# Side-chain swaps in a minibinder against a DUF4258 protein

The target is a DUF4258 domain-containing protein from Betaproteobacteria, or possibly one domain of it. Its site spans a positively charged helix, strands with both nonpolar and acidic side chains, and a neighboring loop. Every structure and outcome here is a prediction, and none rests on a binding measurement.

Target sequence: MAQIPIPFQLSGPMALRLIREIAQDSSRVIVTTHARKRMRERRISLPQVLNCLVKGQIAEGPAQDVHGNWVCTLRWRDAGDFLRVAVALKHDVTTGHKVIVITVMYED

Starting binder, 87 residues: EPLSEEEIMDLIDRAMDRFPPSGSQERLAMQILYLGQSPNPASRRKAEEAEAELRRMGGPFFEEIRRLKREVEAELERRRREAEAAQ

Predicted starting complex, target first:
């Protein structure tokens, strides 16, 4: 089934609200193989990632990618350091909205 | 059909393994590759800005990302041709 396009414009506040709602249910948060590799390398745990999605603020985007999904980065202060989580907000007519974790890192 | 998130990140992973970047360089590379082929003009402009910034930083990581961008463009063109032939 073709994915229904998200509107040409998605505000930061709206994206944040959707991401926070989706992240309340961790089964709707999909962590890519590449993000898992970064998490291992950088010693970032899944609970830290989920906290960033629930408690963080938009640091970049949202911007529409090649698939029509909205990509943005959230940041959240974790014990003195800022954690950044890059995500794609994906809408599927059949299964609903999901958050795809693309990568994670600490800020300088 | 566009490249999947995993396919794009695999390319970036290989570049990072070969020429380890700073966090800022990784962030810019993602914008270049995820947004550069977007149908949305604002997203393409963001990718262009990211590429300009990464170019100013220079170095082998930038050159590798430039090479990968060309590979992505070629693969998307190939997929488009295949889709048209299937009609």
């Amino acid at each position: 089934m073709a994915q229904i396009p998200i509107p040409f414009q998605l505000s930061g506040p709206m994206a944040l609200r959707l991401i926070r709602e989706i992240a309340q249910d961790s089964s709707r948060v999909i962590v890519t193989t590449h993000a898992r590799k970064r998490m291992r390398e950088r010693r970032i745990s899944l609970p830290q990632v989920l906290n960033c999605l629930v408690k963080g603020q938009i640091a970049e985007g949202p911007a529409q990618d090649v698939h029509g999904n909205w990509v943005c980065t959230l940041r959240w202060r974790d014990a003195g350091d800022f954690l950044r989580v890059a995500v794609a907000l994906k809408h599927d007519v059949t299964t609903g909205h999901k958050v795809i974790v693309i990568t994670v890192m600490y800020e300088d | 059909e566009p490249l999947s998130e995993e396919e794009i990140m695999d390319l970036i992973d290989r570049a990072m393994d070969r020429f380890p970047p700073s966090g800022s360089q990784e962030r810019l590379a993602m914008q270049i590759l995820y947004l550069g082929q977007s149908p949305n003009p604002a997203s393409r402009r963001k990718a262009e800005e990211a590429e300009a910034e990464l170019r100013r930083m220079g170095g082998p990581f930038f050159e590798e990302i430039r090479r990968l961008k060309r590979e992505v463009e070629a693969e998307l063109e190939r997929r488009r041709r295949e889709a048209e032939a299937a009609q």

The binder's first helix lies against the target's His34, Lys37 and Arg38. Its second helix crosses the strands near target Glu60, Ile102 and Thr103, while the following loop and third helix meet target residues Ala63 to Val66. Every swap is in the binder and is made on the best design so far.

## Mutant 1

E5F+I8V+S43D greatly reduces predicted binding. In the starting binder, Glu5 on the first helix hydrogen bonds to target Asn69, Ile8 grazes target Val66, and Ser43 on the third helix hydrogen bonds to the backbone of target Gln64.

The mutant has no reliable placement, so any explanation is an inference. Phenylalanine may be too bulky at position 5, and aspartate at 43 brings a charge toward an already acidic stretch of the target.

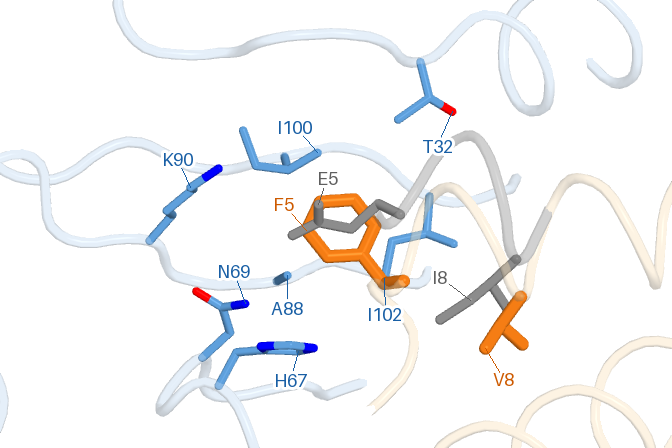
E5F and I8V near target His67, Asn69 and Ile102, with old side chains gray, new ones orange and target residues blue. In every panel, a dashed line is a polar contact in that particular model; only those that persist from model to model count as bonds in the text.

## Mutant 2

E5D+E6M+M16A comes out far behind in the prediction, with no dependable binding position. All the swaps are on the binder's first helix. Aspartate keeps a negative charge near target Asp65 but has less reach than Glu5, and Glu6 has no lasting contact to lose. Met16 rests against target Arg38, and alanine is probably too short to do the same.

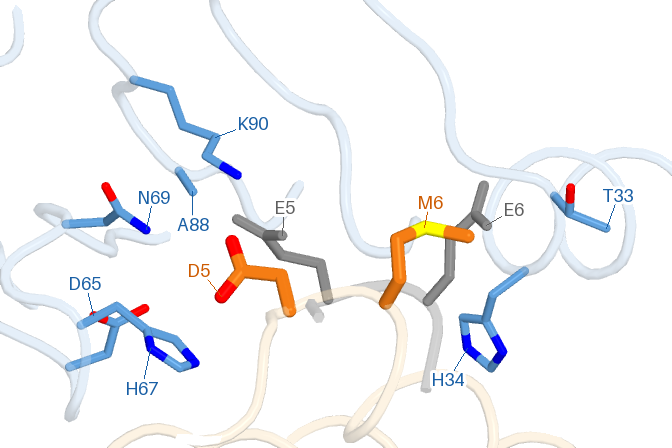
E5D and E6M with target His34, Asp65, His67 and Asn69.

## Mutant 3

With E6K+G23I+E26D, predicted binding is sharply reduced. Glu26, on the binder's second helix, forms a salt bridge with target Arg42 and a hydrogen bond with target Thr103. Aspartate has the same charge but is one carbon shorter, so it may fall short of these partners.

The mutant also reverses the charge at position 6 and adds bulk at Gly23, beside target Met105. Its placement is too uncertain to tell these effects apart.

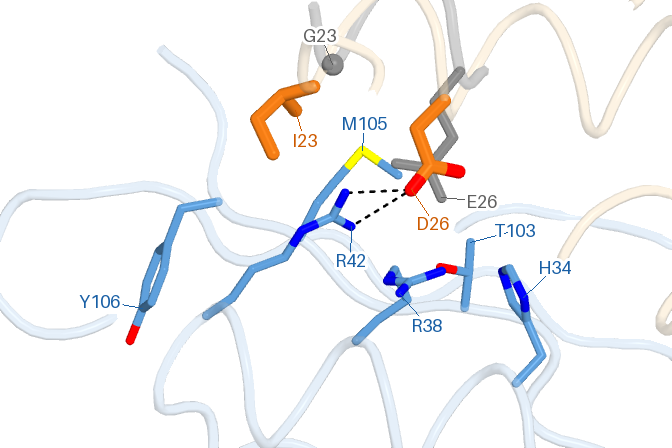
E26D and G23I with target Arg38, Arg42, Thr103 and Met105.

## Mutant 4

E6N+I8N+S38Q falls well behind in the prediction and finds no settled position. Binder Ser38, in the loop after the second helix, hydrogen bonds to the backbone of target Gln64 and Asp65. Such a close approach suits a small hydroxyl side chain, and glutamine may be too long. The asparagines remove a charge at position 6 and make position 8, near target Val66, polar.

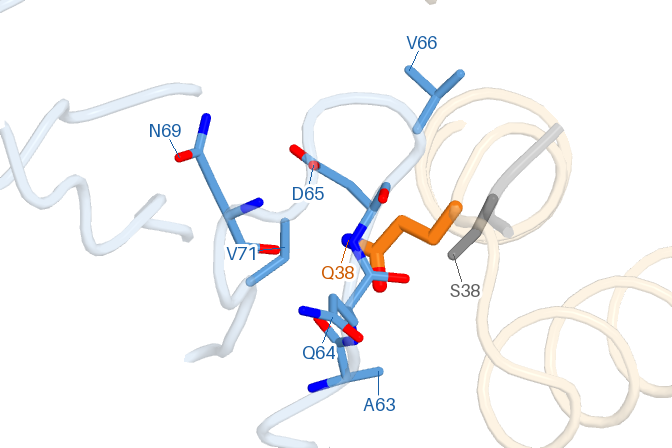
S38Q laid onto the earlier design's pose, beside target Gln64, Asp65 and Val66.

## Mutant 5

Predicted binding is much reduced for P2E+E5R+S38A, which cannot be placed reliably. Near the binder's N-terminus, Pro2 lies against target Val66 and His67, and glutamate replaces its compact ring with a flexible, charged chain. Alanine at 38 removes the hydroxyl that bonds to the target backbone. Arginine at 5 could in principle pair with target Asp65, but any such benefit fails to rescue the combination.

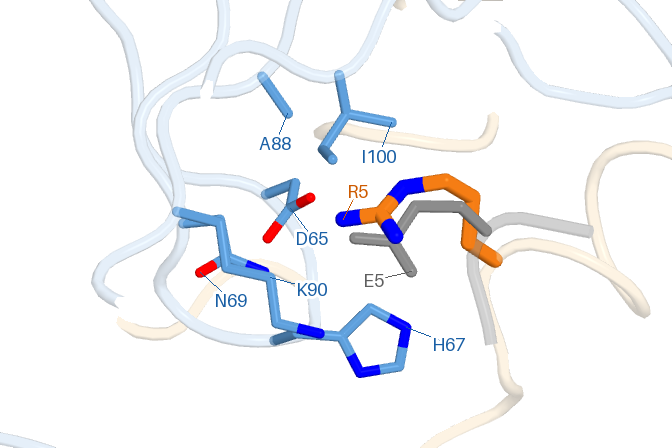
E5R with target Asp65, His67, Asn69 and Lys90.

## Mutant 6

E26I+R27A+L35D leaves the binder far behind in the prediction. On its second helix, Glu26 pairs with target Arg42, Arg27 pairs with target Glu60, and Leu35 leans on target Ala63 and Asp65. The swaps remove the charges behind those salt bridges and put an acid beside Asp65. Any of them could explain why no stable placement emerges.

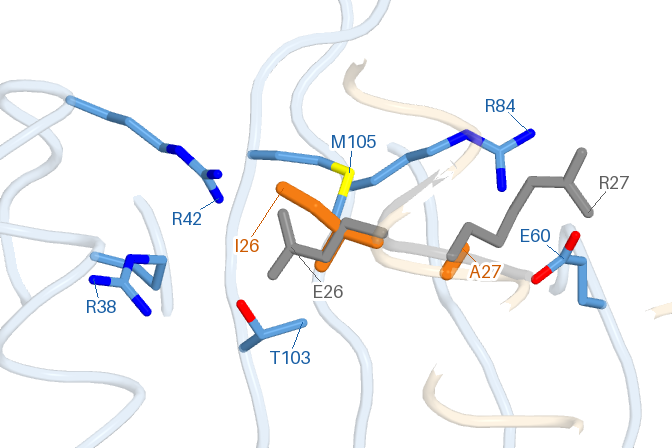
E26I and R27A laid onto the earlier design's pose, with target Arg38, Arg42, Glu60 and Arg84.

## Mutant 7

E6D+G23P+Q31N improves predicted binding and becomes the best design so far. Where Gly23 only brushed target Met105, Pro23 sits against both Met105 and Asp108. Proline is well suited to the start of a helix, so it may steady the binder's second helix while adding contact surface.

Asp6, like Glu6, has no persistent partner. Asn31 gives up the hydrogen bond from Gln31 to target Glu60, and binder Asn40 loses some contact with target Gln64. Proline is the most visible gain, though its effect is not isolated. All three swaps carry forward.

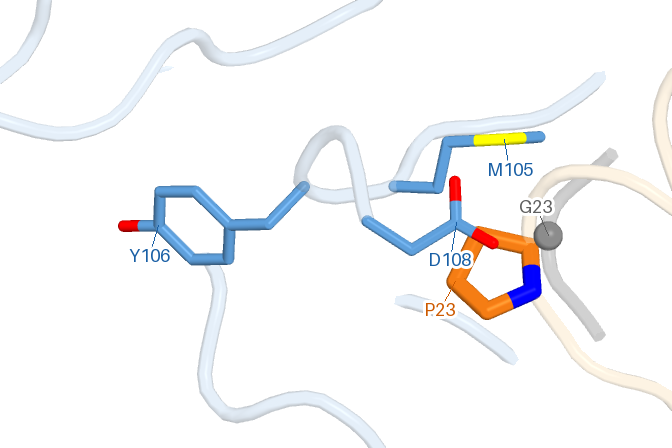
G23P beside target Met105, Tyr106 and Asp108.

## Mutant 8

For M30F+A42E+S43A, predicted binding is essentially unchanged, and the swaps are not kept. In the middle of the binder's second helix, Phe30 keeps the contact Met30 has with target Ile102 and also reaches Val71. On the third helix, Glu42 skims target Pro62 and Ala63, while Ala43 loses the serine's hydrogen bond to the target backbone.

Elsewhere, target Lys37 switches its salt bridge from binder Asp17 to Asp13, and binder Glu26 gains one with target Arg38. Binder Tyr34 gains a hydrogen bond to target Asp65, but binder Glu5 loses its bond to Asn69. Gains and losses appear to cancel.

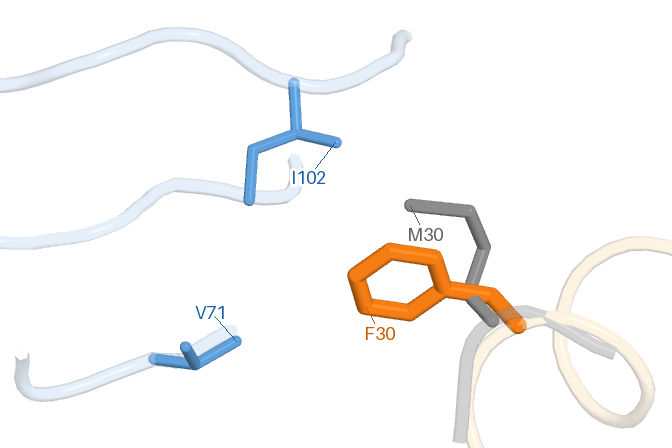
M30F with target Val71 and Ile102.

## Mutant 9

S4E+L35A+N40D brings a large reduction in predicted binding, with no trustworthy placement. Binder Ser4 makes only glancing contact with target His67. Alanine at 35 strips away most of the leucine surface that meets target Ala63 and Asp65, a plausible cost. Loop residue Asn40 hydrogen bonds to target Gln64, and aspartate keeps its shape while adding a negative charge.

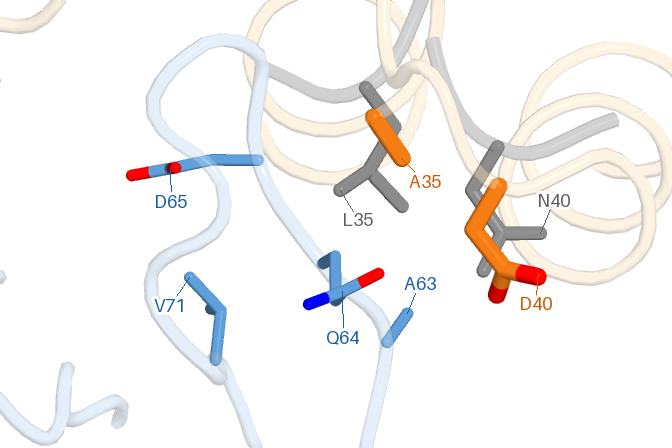
L35A and N40D with target Ala63, Gln64, Asp65 and Val71.

## Mutant 10

The prediction puts E26A+N31R far behind and cannot settle on a bound arrangement. Binder Glu26 now hydrogen bonds to target His34 and Thr103, pairs with Arg42 and rests on Met105. Alanine can make none of those polar contacts. Arginine at 31 looks complementary to nearby target Glu60, but it either fits poorly or cannot make up for the missing glutamate.

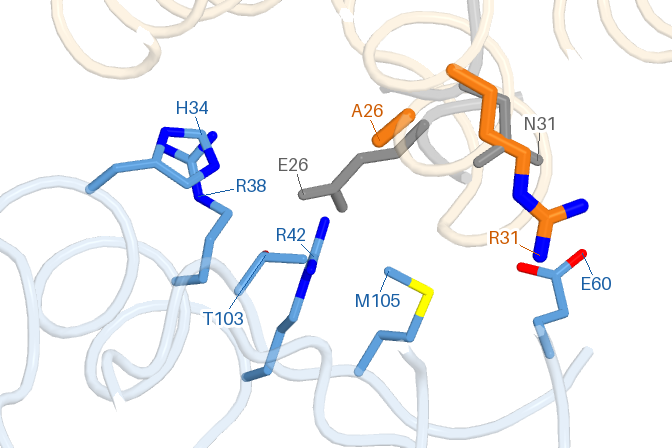
E26A and N31R laid onto the earlier design's pose, with target His34, Arg42, Glu60 and Thr103.

## Mutant 11

Predicted binding is strongly reduced by N40D+K46E, again without a reliable placement. Lys46, on the binder's third helix, lies at the edge of target Glu60 and Ala63, so glutamate there would face a like charge. Aspartate at 40 adds another acid beside target Gln64. Repulsion from this acidic side of the site is a reasonable guess.

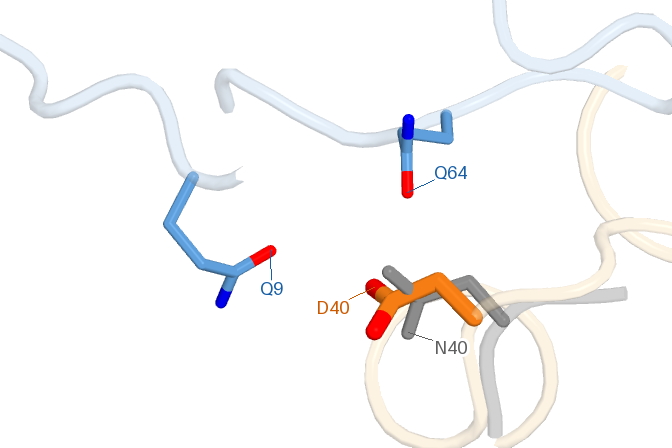
N40D with target Gln9 and Gln64.

## Mutant 12

P23D+S43D+E48R comes out a long way behind in the prediction, and its position is unresolved. Aspartate at 23 replaces the proline ring with a negative charge right beside target Asp108. Position 43 again brings an acid toward the target's Gln64 backbone. Binder Glu48 has no steady contact with the target, making the aspartates the likelier culprits.

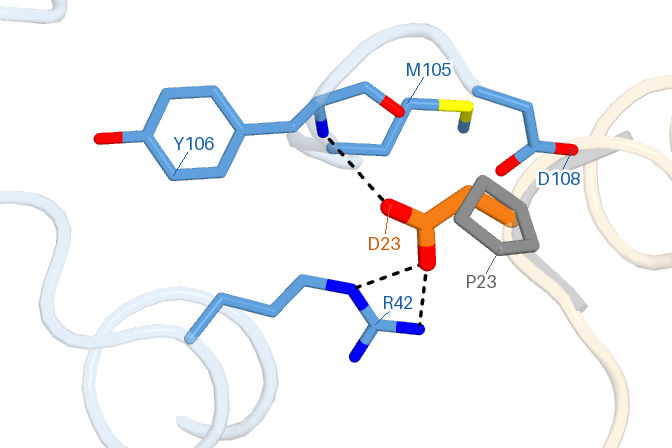
P23D with target Arg42, Met105 and Asp108.

## Mutant 13

M30F+S43A+K46M comes out ahead in the prediction, and all three swaps enter the best design so far. Met46 settles against target Glu60 and Gly61, whereas Lys46 hardly engaged the target. Phe30 maintains contact with target Ile102, and Ala43 trades a backbone hydrogen bond for light contact with target Ala63 and Gln64.

As in mutant 8, binder Asp13 takes over target Lys37 from Asp17, Glu26 gains target Arg38, and Glu5 lets go of target Asn69. Binder Arg27 also comes to lie against target Arg84. Mutant 8 shares M30F and S43A yet makes no headway, which points to the flexible, nonpolar methionine, although that mutant also differs by carrying A42E.

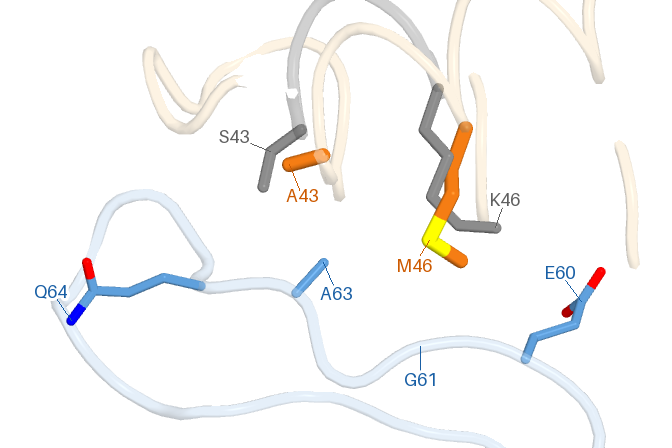
K46M and S43A with target Glu60, Gly61, Ala63 and Gln64.

## Mutant 14

With P23I+N40D, predicted binding is reduced. Ile23 touches target Met105 as well as Asp108 and adds a backbone hydrogen bond to the latter. Asp40 keeps the contacts Asn40 has with target Gln64, so the local contacts do not explain the setback.

Elsewhere, binder Glu26 slips off target Met105 and binder Ser38 off target Val66. Losing the proline's rigidity or adding charge at 40 may be responsible.

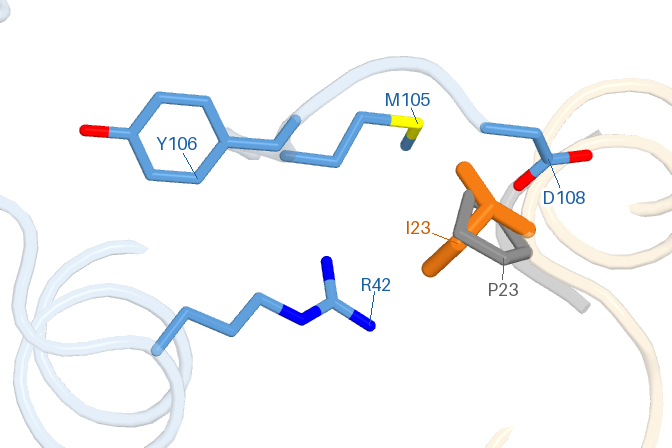
P23I with target Arg42, Met105, Tyr106 and Asp108.

## Mutant 15

S24L+R27M trails by a wide margin in the prediction and has no well-defined placement. Early in the binder's second helix, Ser24 hydrogen bonds to target Asp108 through both its side chain and its backbone, and leucine lacks the hydroxyl. Methionine could mimic the way Arg27 lies along target Met105, but it cannot form the salt bridge to Glu60. Relief from the like charge of target Arg84 is apparently not enough.

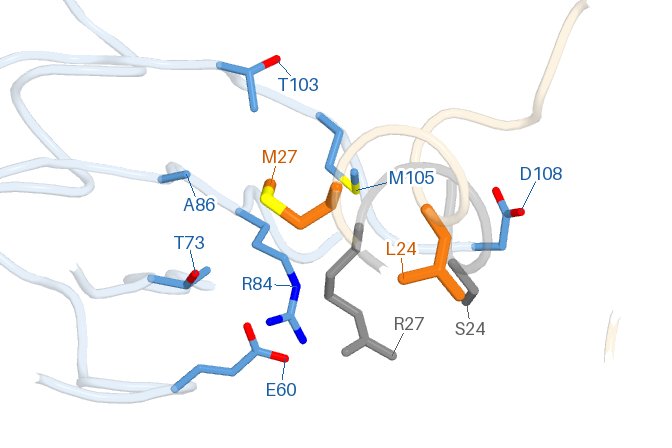
R27M and S24L with target Glu60, Arg84, Met105 and Asp108.

## Mutant 16

E26T+S38A reduces predicted binding severely, leaving the placement uncertain. Binder Glu26 now bridges target Arg38 and Arg42, which a short, neutral threonine cannot do. Alanine at 38 again removes the hydrogen bond to the backbone of target Gln64. Both swaps take away polar contacts, so either could be to blame.

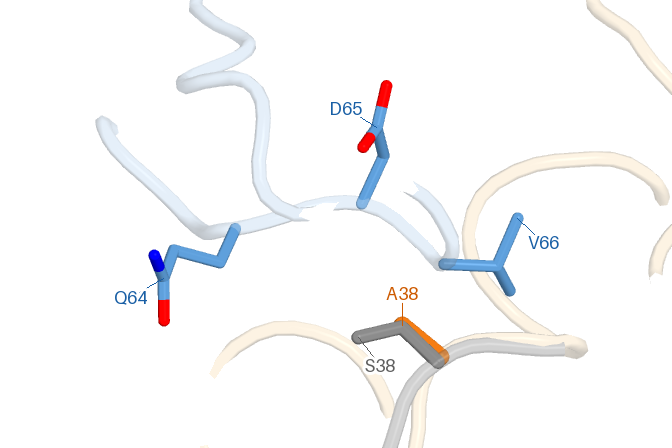
S38A with target Gln64, Asp65 and Val66.

## Mutant 17

Predicted binding is improved with E5A+A42E, and both swaps join the best design so far. Binder Glu5, already without its bond to target Asn69, lies against target Ile102, which Ala5 only grazes. Glu42 touches target Ala63 just as Ala42 does.

No new contact accounts for the gain. One possibility is that alanine, which favors helices, removes an unpaired charge from beside a nonpolar residue.

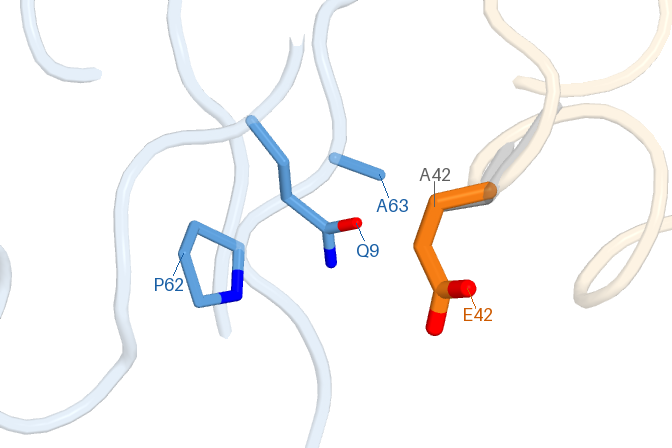
A42E with target Gln9, Pro62 and Ala63.

## Mutant 18

In the prediction, D6E+E26K+M46V lands far behind, with no convincing placement. Lysine at 26 puts a positive charge between target Arg38 and Arg42, probably turning attraction into repulsion. Valine may also be too short to follow Met46 onto target Glu60 and Gly61. Binder Asp6 only skims target Thr32 and His34, so restoring glutamate there seems the mildest change.

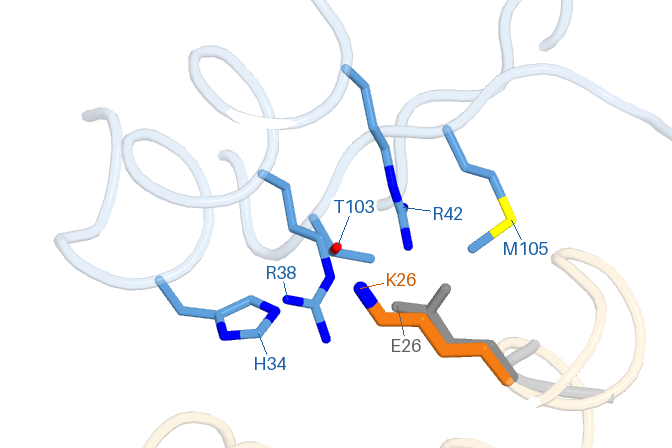
E26K laid onto the earlier design's pose, with target His34, Arg38 and Arg42.

## Mutant 19

Predicted binding is heavily reduced for E26K+R27W+F30M, and no reliable complex emerges. Besides the same charge reversal at 26, tryptophan at 27 replaces the partner of target Glu60 with a bulky, neutral ring. Methionine at 30 has already sat against target Ile102 in earlier designs, so the disrupted charge pairs are the likelier cause.

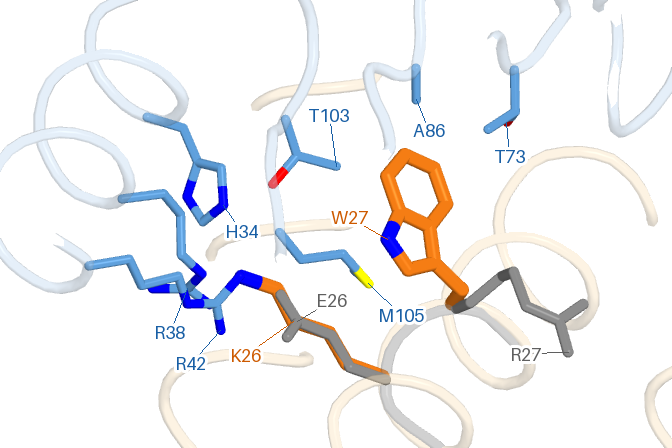
R27W and E26K laid onto the earlier design's pose, with target Arg38, Arg42, Thr103 and Met105.

## The resulting design

The best design overall is mutant 17, which carries E5A+E6D+G23P+M30F+Q31N+A42E+S43A+K46M. Its predicted binding is greatly improved over the start, and its interface is modelled with confidence.

Final binder: EPLSADEIMDLIDRAMDRFPPSPSQERLAFNILYLGQSPNPEARRMAEEAEAELRRMGGPFFEEIRRLKREVEAELERRRREAEAAQ

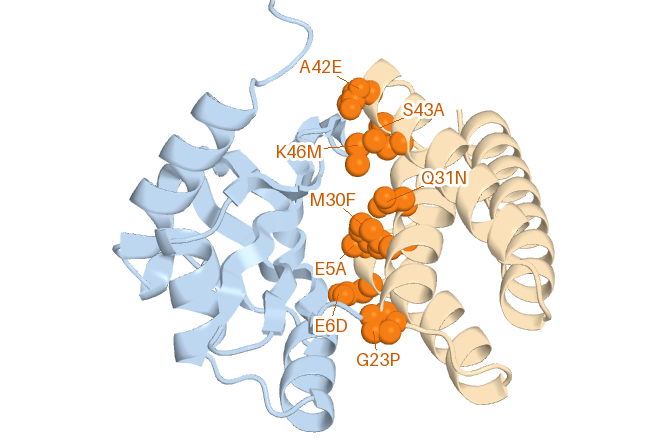
The whole final complex, with the target pale blue, the binder pale orange and the side chains that differ from the start as orange spheres.

## What this target wants from a binder

The predictions favor acidic side chains facing the target's basic helix: binder Asp13 against Lys37 and Arg38, and Glu26 against Arg38 and Arg42. Every mutant that replaces Glu26 falls far behind, even with aspartate, though each carries other swaps too. Target Glu60 is met by a salt bridge from binder Arg27 and, in the final model, a hydrogen bond from Asn31.

Small polar side chains suit the edges. Binder Ser24 bonds to target Asp108, and Ser38 and Asn40 to the backbone of target Gln64. Beside them, binder Tyr34 bonds to target Asp65.

Nonpolar binder residues supply the close fit: Pro2 on target Val66 and His67, Met9 on His34, Met16 on Arg38, Pro23 on Asp108, Phe30 on Ile102, Leu35 on Val71, and Met46 on Glu60 and Gly61. Alanine suffices at binder positions 5 and 43.

The predictions argue against disturbing the charges at binder positions 26 and 27, replacing Ser38, or shrinking Met16 or Leu35. They also disfavor new acids at 23, 35, 40, 43 and 46, near acidic parts of the target, although glutamate is accepted at 42. Because the swaps always come in groups, these preferences are inferences from combinations.